Side-chain swaps in a nanobody designed against a FeoA family protein

The target is a FeoA family protein from Eggerthellaceae.

Target sequence: MKLSDARTGSAHTITACHASGPARARLDSLGLVVGERVDVLSSSWAGLILEIKGSRLALCKAVADTMEVSA

Starting nanobody, numbered sequentially along the chain: QVQLQESGGGLVQAGGSLRLSCAVSGSTSDIGITGWYRQAPGKQREFVASIDSGGTTKYRDSVKGRFTISRDNAKNTVYLQMNSLKPEDTAVYYCNAVPQVVRLRDGPWRYWGQGTQVTVSS

Backbone model:
Amino acid sequence: MKLSDARTGSAHTITACHASGPARARLDSLGLVVGERVDVLSSSWAGLILEIKGSRLALCKAVADTMEVSA
Amino acid sequence: QVQLQESGGGLVQAGGSLRLSCAVSGSTSDIGITGWYRQAPGKQREFVASIDSGGTTKYRDSVKGRFTISRDNAKNTVYLQMNSLKPEDTAVYYCNAVPQVVRLRDGPWRYWGQGTQVTVSS
């Protein structure tokens, strides 16, 4: 499923990332890589707030659309 | 790290037009969505329009067909063309930007401009 469709309070594992270039490099440097567990702390029209290894990240919906996660 | 500066507000008669500009500076490659909100005195701030990095636009129903949001990537500027203005469009208009991704310790996840006043007289 796409990360952008994940609901508040859900947890998932990243299965694919379709971003490229500098956007992919930034996602990689923040730990948003295939195989990583993410907790969705909130999901709204503006984007998602995630938790990964104790760090909180905010992603806009457009970037979340490039990420796939386990159901 | 991202700064927003609105311009183009003013006083206009009903039926008139204005074009608002939002100049985006700083780490502009990090922006995923840019948009406009407005707030009239005594009312809640309300969504007007947005454009994402892929060019997808969204509009509040009451402005659809009258307002057009667009982006000039070379100038890092987002525009709101407002046509057929009505007195109920009177408000302070705020530019808003949402980062593609940000670590919350490193900055806010939304950026706001200072606002520009739009007044539509009858």

All structures and outcomes here are computed predictions, untested by experiment.

The first design swaps Val101 to Lys and Arg103 to Pro in the nanobody's CDR3 loop. Val101 nestles among the target's Arg26, Leu27, Leu30 and Leu59, and Arg103 lies against target Leu57. The design comes out behind the starting nanobody in the prediction, with no reliable binding position. Lysine brings charge to a largely hydrophobic patch and proline restricts the backbone, so either could be responsible. The starting nanobody remains the working design.

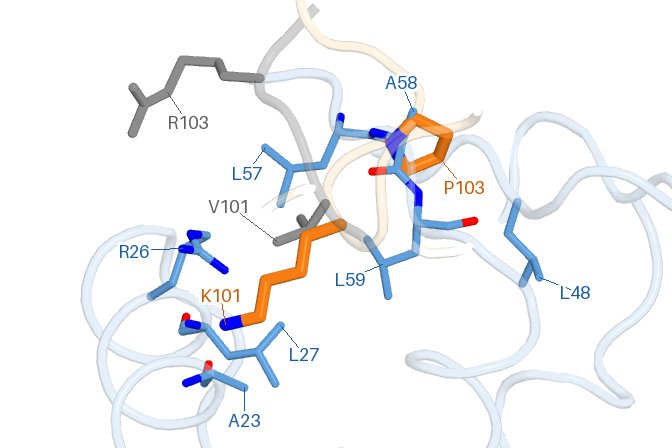
Val101 to Lys and Arg103 to Pro, laid onto the earlier pose near target Arg26, Leu27 and Leu57, with old side chains gray, new ones orange and target residues blue. Only one of the repeated predictions is pictured each time, with dashes for its possible hydrogen bonds; the description keeps to bonds found in a majority of the models.

The next design swaps Arg103 to Lys and Leu104 to Trp. Binder Leu104 touches target Ile49 and Arg56, and its backbone hydrogen-bonds to that of Arg56. The pair ranks lower and is dropped. Its placement is too uncertain to read contacts from. Lysine keeps the charge, which makes the bulky tryptophan a natural suspect, though the two effects cannot be separated.

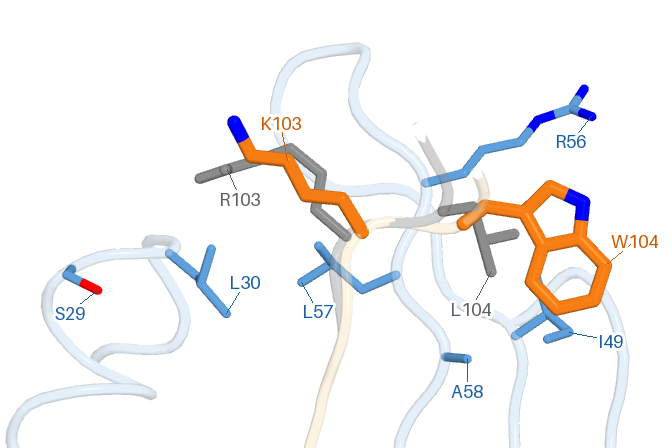
Leu104 to Trp and Arg103 to Lys, with target Ile49, Arg56 and Leu57.

Leu104 to Gln, made alone, changes that same neighbor of target Ile49 and Arg56. Predicted affinity falls, the complex becomes uncertain, and leucine stays. Glutamine is similar in size and offers the same backbone groups, so the likely problem is a polar amide where Ile49 favors hydrocarbon.

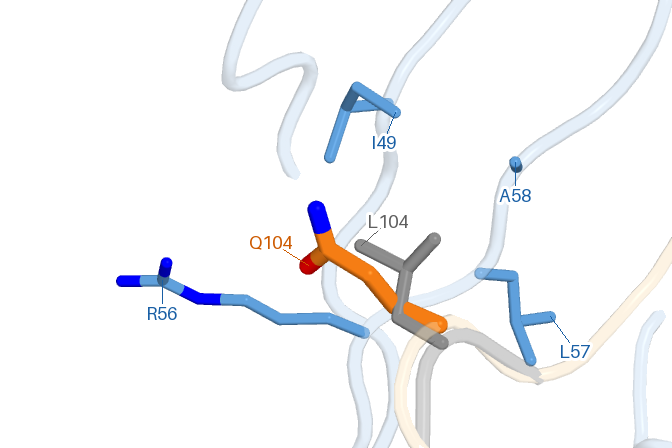
Leu104 to Gln beside target Ile49 and Arg56.

Val101 to Phe comes with Trp109 to Met. The valine occupies the target's leucine patch, while the tryptophan, also in CDR3, covers target Ala46, Gly47 and Ala58. This design is predicted to bind worse and is set aside, lacking a dependable binding arrangement. Both replacements are hydrophobic, which points to shape: phenylalanine may crowd the patch, or methionine may cover less than the broad ring did.

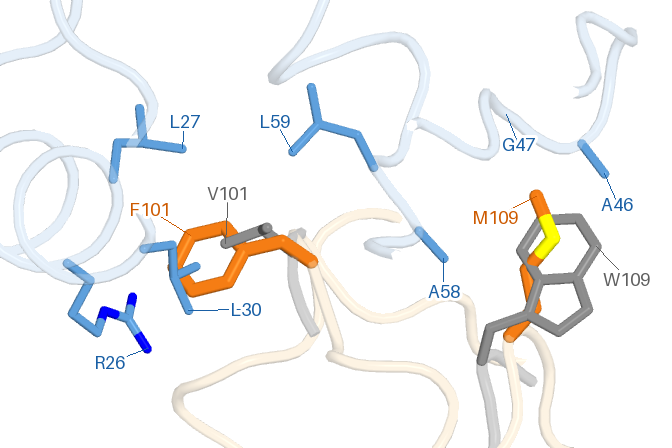
Val101 to Phe and Trp109 to Met, with target Leu27, Leu30, Ala46 and Ala58.

Another design combines Gln100 to Asp with Val101 to Ala, trimming the residue in the leucine patch. Gln100, in CDR3, hydrogen-bonds to target Arg26, pairs backbones with Cys60 and touches Val63. The modelled interface deteriorates, and neither swap is kept. No clear docking position emerges. Alanine may underfill the patch, and aspartate may be uncomfortable beside Val63 despite the nearby arginine.

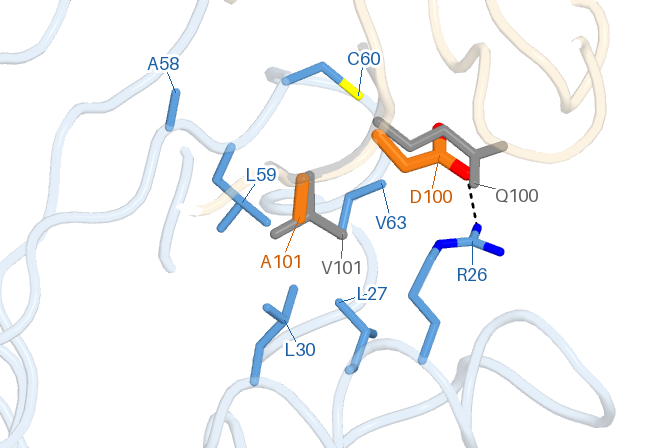
Gln100 to Asp and Val101 to Ala near target Arg26, Leu59, Cys60 and Val63.

Ser53 to Thr in CDR2 is paired with Arg110 to Glu in CDR3. The serine has no consistent target contact, and the arginine only grazes target Trp45 and Ala46. The ranking is about level, so the working design stands. Neither new residue holds a contact. Tolerance of a charge reversal suggests that the arginine's charge contributes little.

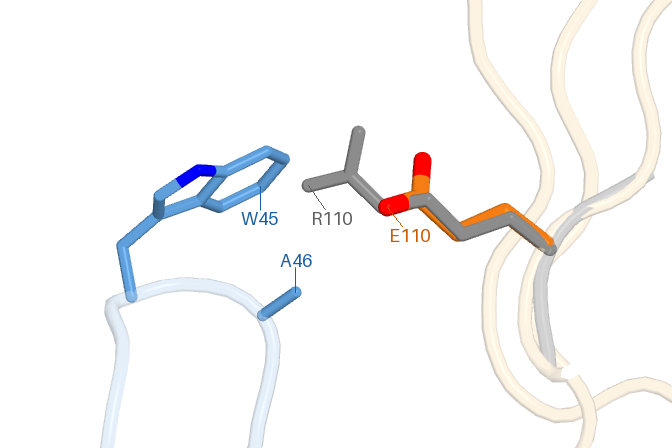
Arg110 to Glu near target Trp45 and Ala46.

Gln100 to Ile and Val101 to Trp alter the binder residues that meet target Arg26, Val63 and the leucine patch. The result ranks lower, cannot be placed with confidence, and is discarded. Isoleucine has no side-chain hydrogen bond to offer Arg26, and tryptophan may be too large for valine's place.

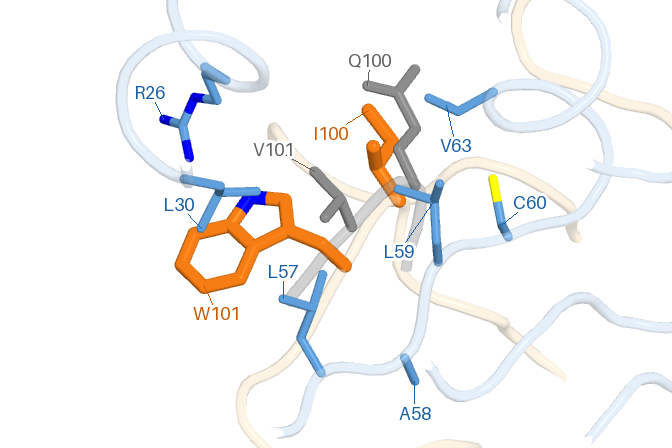
Gln100 to Ile and Val101 to Trp, with target Arg26, Leu30, Leu59 and Val63.

In the binder's CDR1, Ser29 to Gly removes a side chain with no lasting target contact. Predicted affinity is essentially unchanged, and the swap is not adopted. Glycine makes no regular contact either, as befits a position outside the interface.

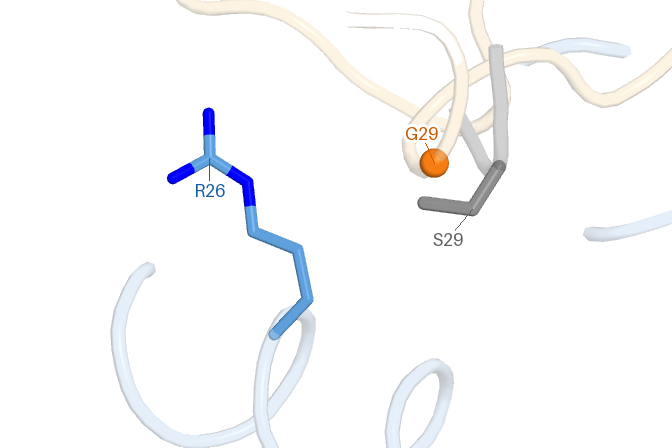
Binder Ser29 to Gly, with target Arg26.

Asp30 to Glu lengthens a CDR1 residue that brushes target Arg26, while Leu104 to Gly removes the side chain against target Ile49 and Arg56. The design comes out behind in the prediction and is dropped, its position on the target unresolved. Given the earlier glutamine result, losing leucine is the likelier cause, though the glutamate is not tested alone.

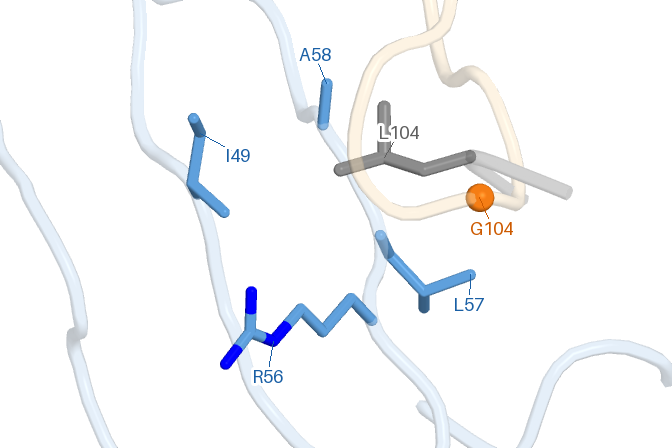
Leu104 to Gly beside target Ile49 and Arg56.

Val102 to Met is combined with Arg110 to Tyr. In CDR3, Val102 shares a backbone hydrogen bond with target Ala58, and Arg110 skims target Trp45 and Ala46. The modelled interface improves, and this becomes the working design. Met102 keeps the backbone bond, and Tyr110 settles against Ala46. Elsewhere, binder Ile33 reaches target Trp45 and Ala46, and framework Tyr37 gains a hydrogen bond to Trp45. An aromatic ring plausibly suits this nonpolar loop better than a charged chain, but either swap could supply the gain.

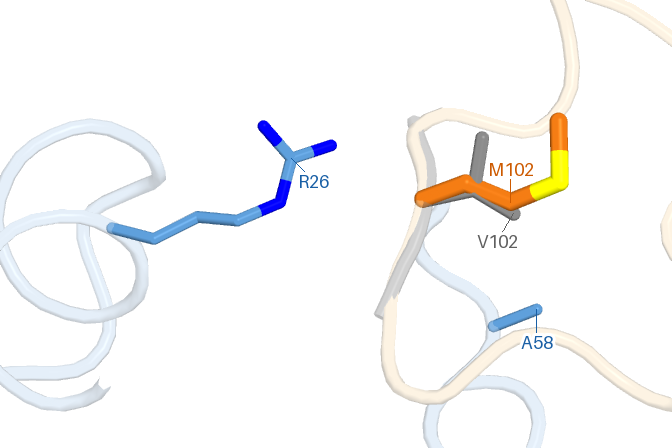
Val102 to Met, with target Arg26 and Ala58.

Asn96 to Ser and Leu104 to Arg follow, both in CDR3. Asn96 lightly touches target Trp45, while Leu104 now meets target Ile49, Arg56 and Ala58. Predicted affinity falls, so both are rejected. The model finds no convincing placement. Arginine at 104 would put positive charge beside the target's Arg56 and disturb a hydrophobic contact, although the serine may also contribute.

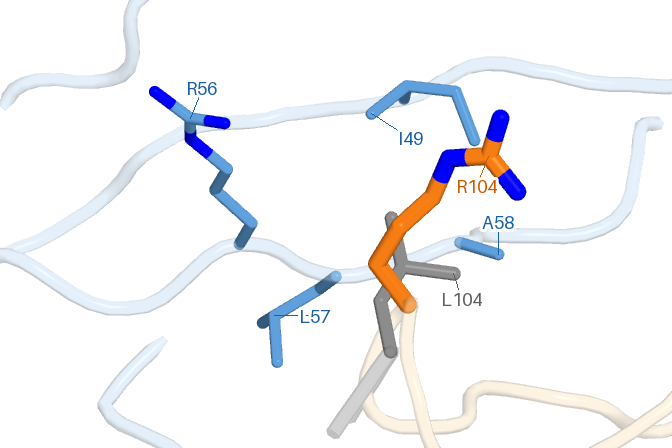
Leu104 to Arg near target Ile49, Arg56 and Ala58.

Trp109 to Phe shrinks a binder ring that now spreads over target Ala46, Gly47, Ile49, Ala58 and Leu59. This design ranks lower, and tryptophan is retained. The docking becomes uncertain even though the residue is still aromatic. Small residues such as glycine and alanine leave room for a wide, flat partner, and phenylalanine, like methionine earlier, probably covers too little.

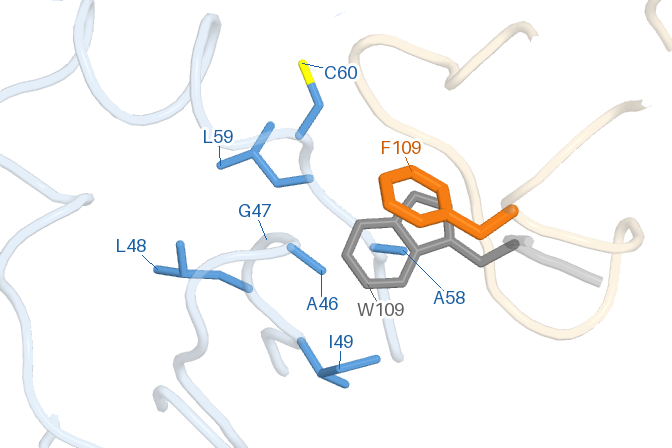
Trp109 to Phe over target Ala46, Gly47, Ile49, Ala58 and Leu59.

Binder Ser29 to Glu comes with Pro99 to Val. The serine has no stable target contact, and the proline, in CDR3, just reaches target Cys60. The design is predicted to bind far better and takes over as the working design. Glu29 still has no regular partner and Val99 only grazes Cys60, so their own contacts do not explain the gain. Binder Val98 now meets target Trp45 and Cys60. Binder Ile33 trades target Trp45 and Ala46 for Ala62, and Tyr37 loses its hydrogen bond. Removing proline may let CDR3 settle differently, but a role for the glutamate cannot be excluded.

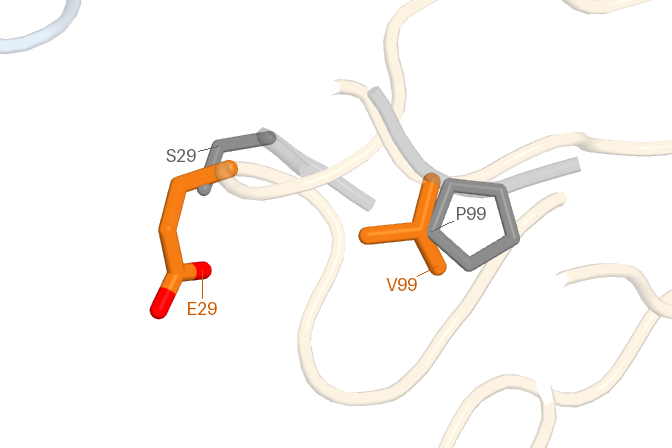
Pro99 to Val and Ser29 to Glu in the binder, with no target residue close enough to be drawn.

Met102 to Gly strips the side chain from the residue whose backbone bonds to target Ala58. The modelled interface deteriorates, and methionine stays. The backbone bond survives, but binder Val98 loses target Trp45 and Ala46, and binder Trp109 loses target Leu59. Valine and methionine both limit backbone motion more than glycine, so a side chain here probably helps hold the loop's shape.

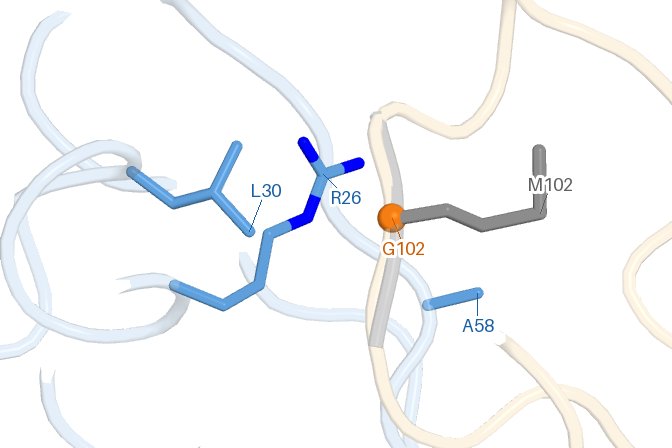
Met102 to Gly, with target Arg26, Leu30 and Ala58.

Val99 to Pro restores the original residue at a marginal contact with target Cys60, while Tyr110 to Gly removes a ring now resting on target Trp45 and Ala46. The design comes out far behind in the prediction and is abandoned. It has no trustworthy binding position. Proline's constraint, the missing ring and glycine's flexibility could all play a part.

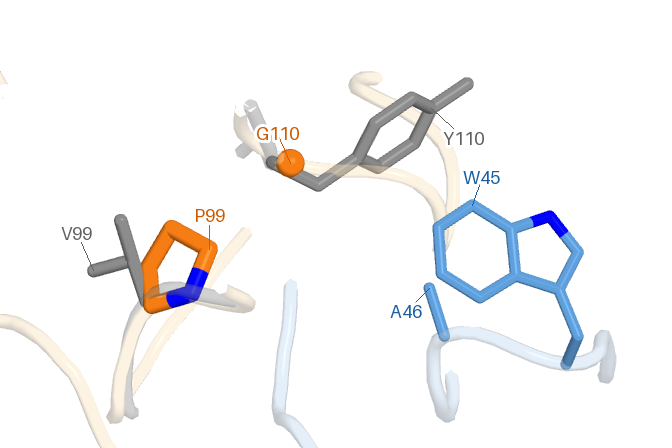
Tyr110 to Gly and Val99 to Pro, laid onto the earlier pose, with target Trp45 and Ala46.

In CDR2, Asp52 to Trp replaces a small acid that touches target Ala62. Predicted affinity rises, and the swap joins the working design. Trp52 spans target Lys61, Ala62 and Asp65, and as the only change it earns the credit. Its ring probably covers more of this helix, including lysine's hydrocarbon stem, and the swap also removes a negative charge near Asp65.

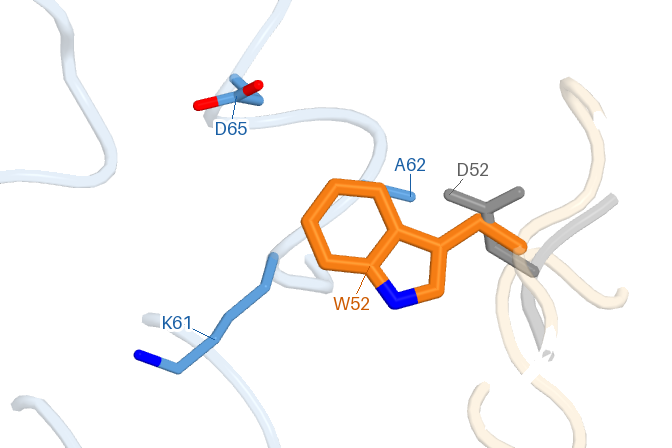
Asp52 to Trp against target Lys61, Ala62 and Asp65.

Trp52 to Asp and Tyr110 to Gly take away the binder's rings at that helix and at target Trp45 and Ala46. The design ranks far lower and is not kept. Asp52 reaches only Ala62, and Gly110 holds no contact. Binder Ile33 loses target Lys61 and Val98 loses Trp45 and Ala46, although Trp109 picks up Cys60. The drop is larger than the gain from adding Trp52, which suggests that replacing the tyrosine with glycine carries its own cost.

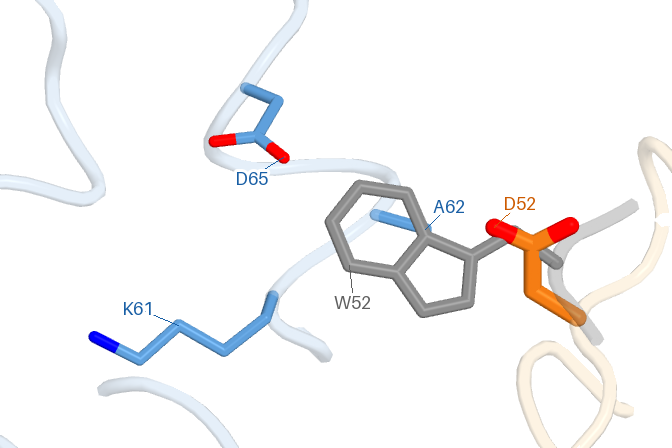
Trp52 to Asp beside target Lys61, Ala62 and Asp65.

Gln100 to Asp is now made alone. Here the glutamine pairs backbones with target Cys60 and lies against Val63, without its earlier hydrogen bond to Arg26. The modelled interface deteriorates sharply, and glutamine stays. The nanobody no longer docks reliably. A short, charged side chain is probably costly to bury beside Val63. The earlier lower ranking with isoleucine, though tangled with another swap, is consistent with a preference for glutamine's longer, neutral chain.

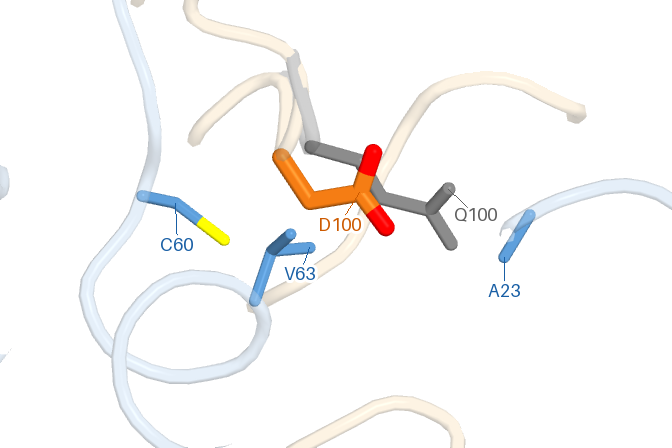
Gln100 to Asp, laid onto the earlier pose, near target Ala23, Cys60 and Val63.

The best design overall carries Ser29 to Glu, Asp52 to Trp, Pro99 to Val, Val102 to Met and Arg110 to Tyr. It is predicted to bind far better than the starting nanobody, with a confidently modelled interface.

Its sequence: QVQLQESGGGLVQAGGSLRLSCAVSGSTEDIGITGWYRQAPGKQREFVASIWSGGTTKYRDSVKGRFTISRDNAKNTVYLQMNSLKPEDTAVYYCNAVVQVMRLRDGPWYYWGQGTQVTVSS

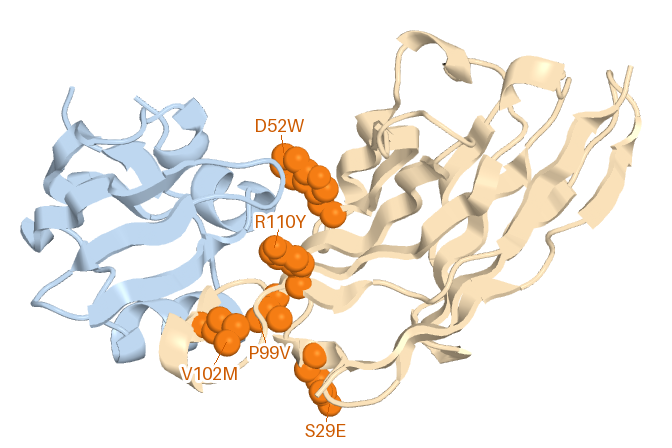
The whole final complex, with the target pale blue, the binder pale orange and side chains that differ from the start as orange spheres.

The predictions favor a CDR3 that runs along the target's strand, with binder residues 100, 102 and 104 making backbone hydrogen bonds to target Cys60, Ala58 and Arg56. Along this stretch they favor neutral glutamine at 100, a side chain such as methionine at 102, and leucine at 104 against target Ile49. Compact valine at 101 appears to suit the patch of target Leu27, Leu30 and Leu59, although every replacement there came with another swap.

Around that core, the predictions favor broad aromatic rings: binder Trp109 over target Ala46, Gly47 and Ala58, Trp52 against the helix bearing Lys61, Ala62 and Asp65, and probably Tyr110 at Trp45 and Ala46. Binder Ile33, Tyr37, Val98 and Trp112 add contacts but are not varied. Val99 with Glu29 is favored as a pair, for reasons that remain uncertain.

The clearest things to avoid, by these predictions, are aspartate at binder position 100, glycine at 102, a polar residue at 104 and a smaller ring at 109. Paired swaps also caution against glycine at 110 and against changing the size or charge of Val101.